The target was a chagasin family peptidase inhibitor I42 from Paucidesulfovibrio.

Target sequence: MKKTFHATLSIGILAVFLGTFAGSCDHTVLQGEIHSPDAELRVGEQVLLELHVPEEQKDIHNEYWLVTPQDAGSFLPEGGSGRCALFMALKPGTCTVKVRGFFRQTNPQPITSMELTIHP

Starting antibody Fv, numbered sequentially along each chain: VH: QVQLQESGPELVKPGASVKISCKASGYTFTGYFISWVKQSNGKSLEWIGIIRPKYGLANYNQKFKGKATLTVDQASSTAYMQLNSLTSEDSAVYYCVRLLIPLLAFDYWGQGTTLTVSS VL: DIVLTQSPSSIYASLGERVTLTCKASQDIYNILNWFQQKPGKSPKTLIYRASKLMDGVPSRFSGGGSGQDYSLTISSLEFEDIGIYYCLQGLQQPYTFGGGTRLEIK

Backbone model:
């Protein structure tokens, strides 16, 4: 049975801080969803992750993918970049996949994250 | 020099079990996954499964669940595949293969173990 | 499961000839494709990973290409030692799957 999981957007904390100082800076909070066929993996399984962003953010670029803790999995081959990233589970436990990217700014910004659970 | 040395040919009767070994040398055994591949009739290839030696945890092609069991012995740097309830359809050459992460490449193959199931 | 279809099933070619083999996937595999060679009576040897990257020690007459669903392996100048069966293998999705092979023969 195929299950698709949509990551809940969790950038609200950052948006709240930026909102309270609206007179001091003008930042767009990036938003998106990571689409995955499954949020539960076994060690040695892999899943193709897709970043979906709102139409007004379609120009996000230079996306790169991270996992915390770093030893939980690997993005293949040779790291995760772009709108799709292949993830292989390496260690049992829970982990957080994060994606960052550039949007009309010189510094990369967080876009979204998703929890994965890796079983033995 | 990376090497995967498999156990020798097996001639067995239907219904028996066999355990094929794959001894690794020339690299850190727990740092790479080992896959097993079946080659039938000298051409048809099927992926059986993969094991992470560090944890002894294996994933299987659904076709081979219940047929194959993958294990490792870290102390001897050896991977094992047990095949159960053998039939003539299990007659094949079986390879162990190292998976090079992060390239997702099967970079070193064992020499193969010929299994013949004959009544 | 992702199906890989190789063509042609057999090639007869002369020494020095340029030879191209194809592998078609049933879906986009994002260049996560290996090519390997199996010489008669020998175990397989991986030639190419990530559709186009040569493994260390592989002669430069071998090259890989393609994207999406359509991939190819090219031998720029065929040598006698290149006789064997060539397989493609996708690594995007488990179970990993193989093409049916292309047999390469001289003359």

All structures and effects on binding described here came from a predictive model, and none was measured in a laboratory.

## Variant 1: VL I32L + G91S

VL I32, in CDR-L1, rested against target L86, and the backbone of VL G91, in CDR-L3, hydrogen-bonded to target Q46. Predicted affinity decreased with these replacements. The model could not place the variant reliably, leaving the cause unresolved.

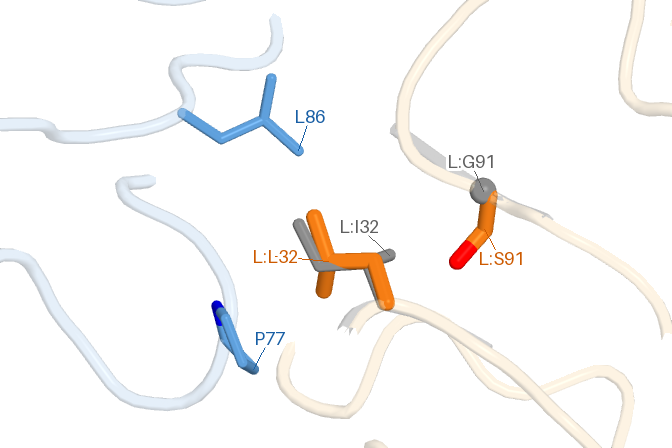
VL I32L + G91S near target P77 and L86, with old side chains gray, new ones orange and target residues blue. These views use one predicted model apiece and draw its polar contacts as dashes; the text counts only contacts that most of the models share.

## Variant 2: VH L57G + VL Q94T

VH L57, in CDR-H2, contacted target V43 and P120. VL Q94 lay against target Q46 and hydrogen-bonded to the backbone of target G44. The variant ranked far lower. Its pose was uncertain, but threonine may have been too short to reproduce the glutamine's bond.

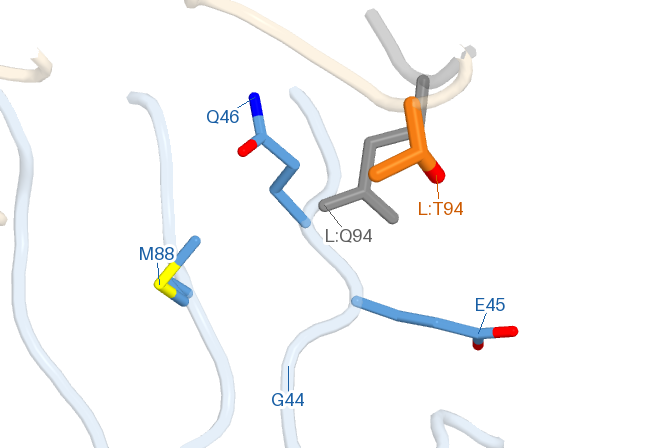
VL Q94T overlaid on the working design's pose, near target G44, E45, Q46 and M88.

## Variant 3: VH F33L + VL G91E

VH F33, in CDR-H1, covered target G44, M88 and L90, while VL G91 made its backbone bond to target Q46. The predicted effect was negative. No dependable pose emerged, though losing the aromatic face or crowding a charge into the glycine site could have been responsible.

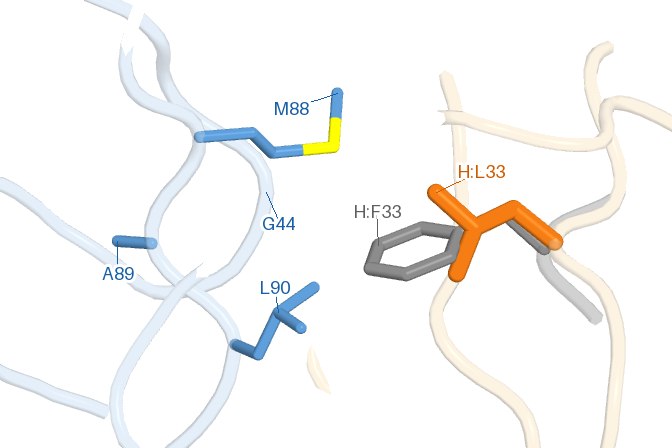
VH F33L overlaid on the working design's pose, near target G44, M88, A89 and L90.

## Variant 4: VH F33Y + P102I

This variant altered the VH F33 ring over target G44, M88 and L90, along with VH P102, whose backbone bonded to that of target E78. It was predicted to bind much worse. With no trustworthy structure, an ill-fitting hydroxyl could not be distinguished from a disturbed CDR-H3 conformation.

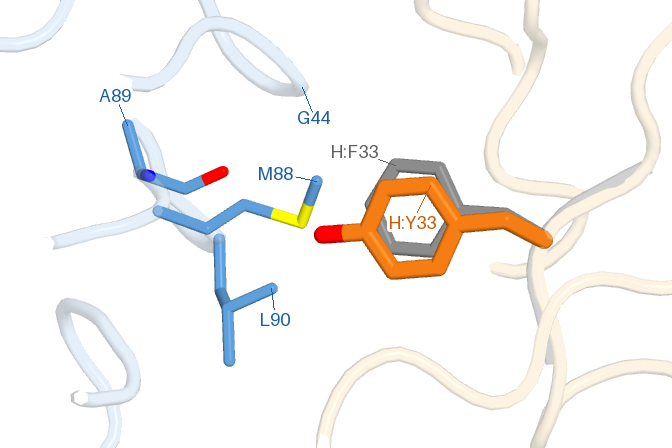
VH F33Y overlaid on the working design's pose, near target G44, M88, A89 and L90.

## Variant 5: VH N59Y + I101D

VH N59 hydrogen-bonded to the backbone of target V43, and VH I101 leaned on target M88. The pair underperformed badly in silico. The binding geometry was unresolved, but a carboxylate beside methionine or a bulky ring at position 59 was a plausible liability.

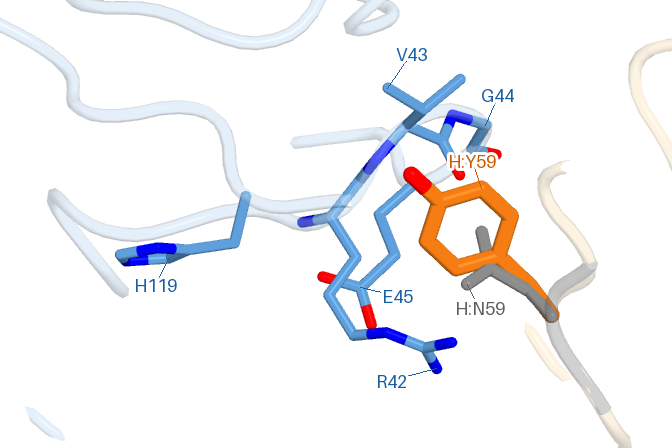
VH N59Y overlaid on the working design's pose, near target R42, V43, G44, E45 and H119.

## Variant 6: VH R52Y + VL G91A

VH R52 contacted target V43 and L90 and bonded to the L90 backbone; VL G91 bonded to target Q46. Predicted affinity increased, and this became the working design.

VH Y52 retained only the V43 contact, while VL A91 preserved the backbone bond. VL I32, L92 and Q94 lost packing against target L86, L48 and Q46, respectively, so the contacts did not explain the gain. Tyrosine may have suited the nonpolar valine better than arginine, or alanine may have steadied CDR-L3.

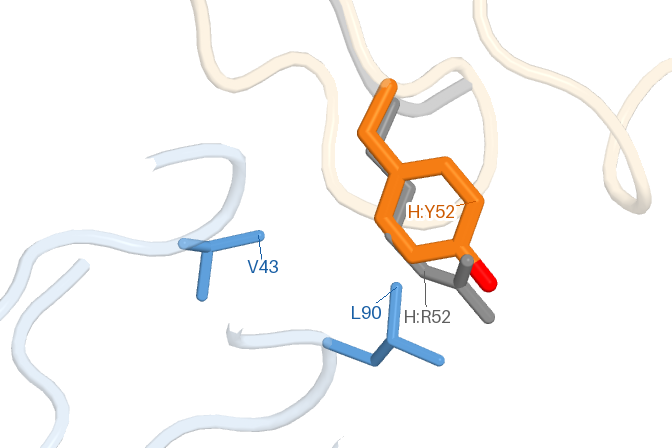
VH R52Y beside target V43 and L90.

## Variant 7: VH Y55T + VL Y30H

VH Y55 lay against target K91 and P92, and VL Y30 against target L48. The variant ranked below the working design. VL H30 kept its contact and VH Y52 reached target L90, but VH T55 only grazed target V43 and L90. Losing the ring against the lysine and proline was the likelier cost.

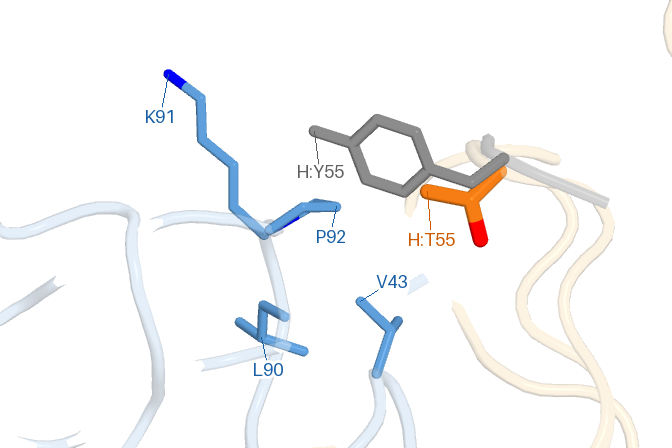
VH Y55T with target V43, L90, K91 and P92.

## Variant 8: VH L57G + L104F

VH L57 bridged target V43 and P120, while VH L104, in CDR-H3, touched target L76. Predicted affinity was essentially unchanged, and neither replacement was kept.

G57 scarcely reached V43, whereas F104 spread across target L76, L86 and M88. VH Y52 and Y55 also gained contact with target L90, and VH N59 bonded to the target G44 backbone. These additions may have offset the missing leucine.

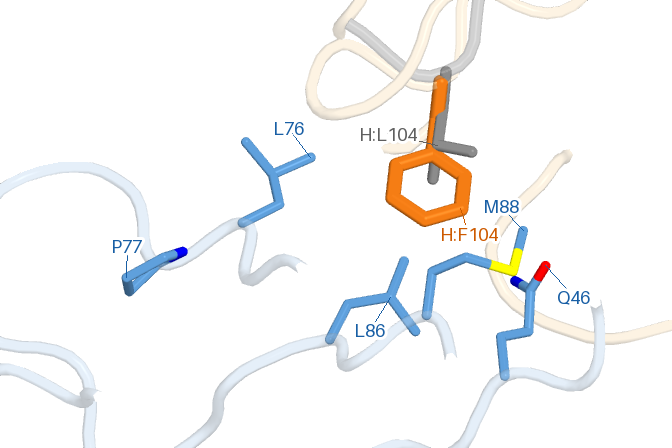
VH L104F with target Q46, L76, P77, L86 and M88.

## Variant 9: VH L57N + VH L103M + VL I32E

In the working design, VH L57 contacted target V43 and P120, VH L103 had no persistent partner, and VL I32 brushed target L86. The predicted effect was strongly negative. No reliable pose was obtained, but asparagine and glutamate probably matched these nonpolar surfaces poorly.

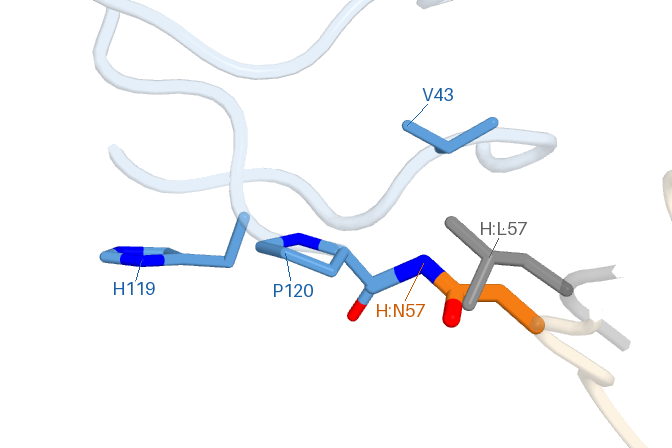
VH L57N near target V43, H119 and P120.

## Variant 10: VH Y55M + L57F + P102V

VH Y55 met target K91 and P92, VH L57 met target V43 and P120, and VH P102 now only skirted target L76 and P77. This combination underperformed in silico. M55 held P92 but lost K91, F57 added P92 to the leucine's contacts, and V102 remained marginal. The result again suggested a preference for tyrosine at 55, although the other replacements may have contributed.

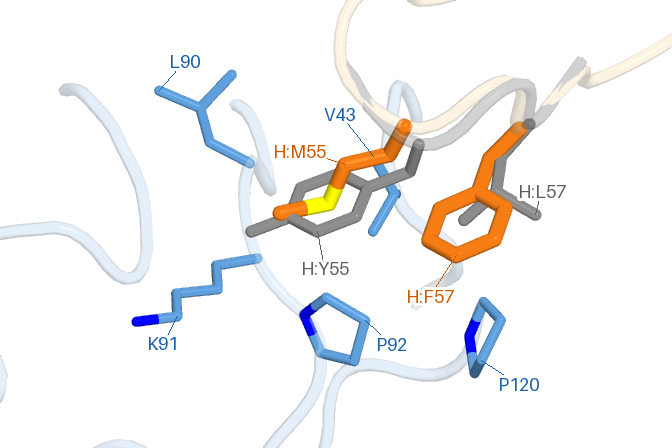
VH Y55M + L57F with target V43, L90, K91, P92 and P120.

## Variant 11: VH A105T + F106L

Neither VH A105 nor VH F106, late in CDR-H3, made lasting contact with the target. The variant was predicted to bind better and became the working design. The new residues also stayed off the target, but VL I32 regained its contact with target L86. The benefit was presumably indirect, perhaps through loop shape or VH–VL packing.

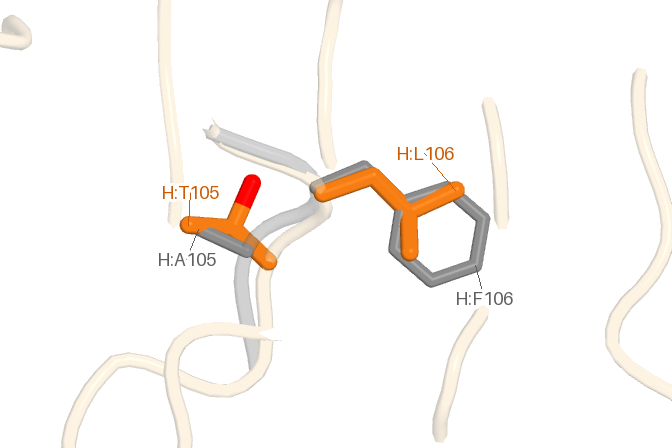
VH A105T + F106L, with no target residue close enough to draw.

## Variant 12: VH L57A + VL Q94T

VH L57 still contacted target V43 and P120, and VL Q94 hydrogen-bonded to both target Q46 and the target G44 backbone. Predicted affinity fell. VH A57 kept the leucine's partners and VH L104 reached Q46, but VL T94 disengaged. As in variant 2, losing the long glutamine side chain was the probable cause.

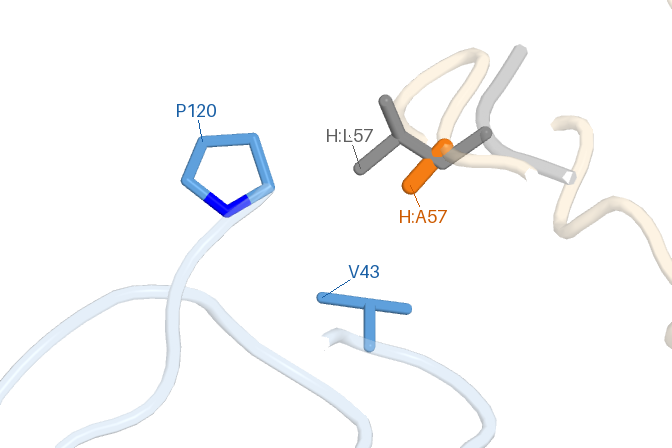
VH L57A beside target V43 and P120.

## Variant 13: VL R50L + Y96K

VL R50, in CDR-L2, lay against target P77 and formed a salt bridge with target E78. VL Y96 both pressed against and hydrogen-bonded to target Q46. The variant ranked much lower. VL L50 lost its partners, and VL K96 kept a bond to Q46 without the ring's packing, although VH L104 gained contact there. Both the charge pair and the aromatic support may have mattered.

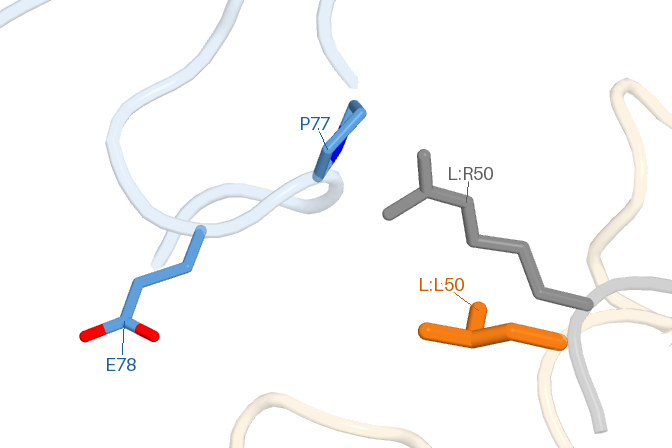
VL R50L near target P77 and E78.

## Variant 14: VH L57A + N59L + L103M

VH L57 contacted target V43 and P120, VH N59 bonded to the backbone of target V43 and G44, and VH L103 lightly touched target P77 and E78. The variant outperformed the working design in silico and replaced it.

A57 retained only V43, and M103 merely grazed target L76. L59 exchanged the hydrogen bonds for packing along target R42, G44 and E45, while VL Q94 regained packing against target Q46. Leucine's fit along this strand was a plausible source of the gain, though no variant isolated it.

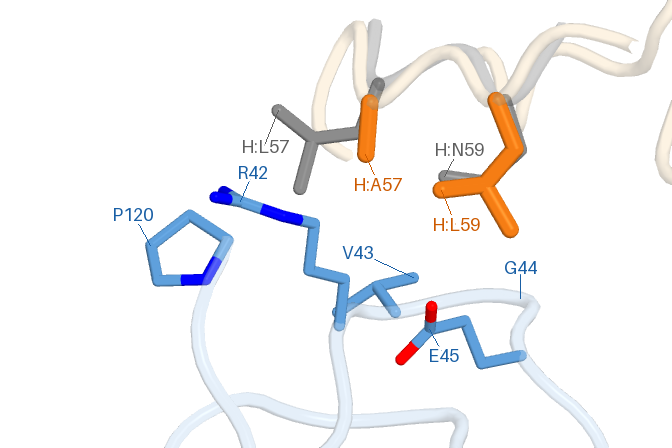
VH N59L + L57A with target R42, V43, G44, E45 and P120.

## The final design

Variant 14 was the best overall, carrying VH R52Y + L57A + N59L + L103M + A105T + F106L and VL G91A. It ranked far above the starting design, and its interface was predicted with moderate confidence.

Final sequence: VH: QVQLQESGPELVKPGASVKISCKASGYTFTGYFISWVKQSNGKSLEWIGIIYPKYGAALYNQKFKGKATLTVDQASSTAYMQLNSLTSEDSAVYYCVRLLIPMLTLDYWGQGTTLTVSS VL: DIVLTQSPSSIYASLGERVTLTCKASQDIYNILNWFQQKPGKSPKTLIYRASKLMDGVPSRFSGGGSGQDYSLTISSLEFEDIGIYYCLQALQQPYTFGGGTRLEIK

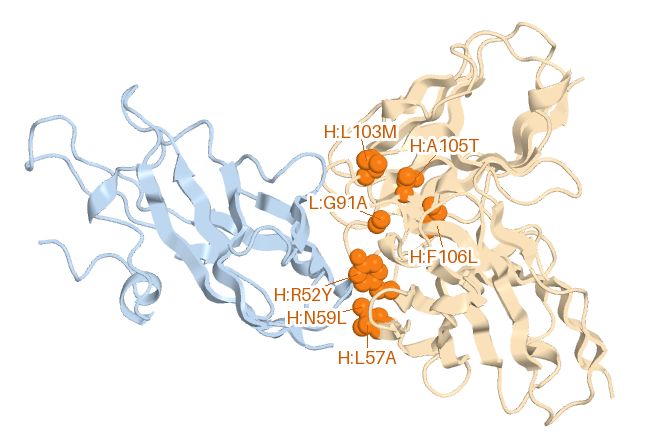
The final complex, with the target pale blue, the binder pale orange and side chains differing from the start as orange spheres.

The predictions favored a polar anchor surrounded by nonpolar packing. Target Q46 was held by VL Q94 and Y96 and the backbones of VL A91 and L92, and target E78 was paired with VL R50. Aromatic rings suited VH 33, over target G44, M88 and L90, and VH 55, against target K91 and P92. VH Y52, A57 and L59 lined target R42 to E45, while VH L104 and VL Y30 and I32 covered target L48, L76, L86 and M88.

Because replacements were always combined, individual preferences remained inferences. The predictions argued against shortening VL Q94, removing VL R50 or Y96, replacing VH F33 or Y55, and placing acidic residues at VH 101, VL 32 or VL 91. They tolerated a small side chain at VH 57 and favored T105 with L106 in VH, away from the target.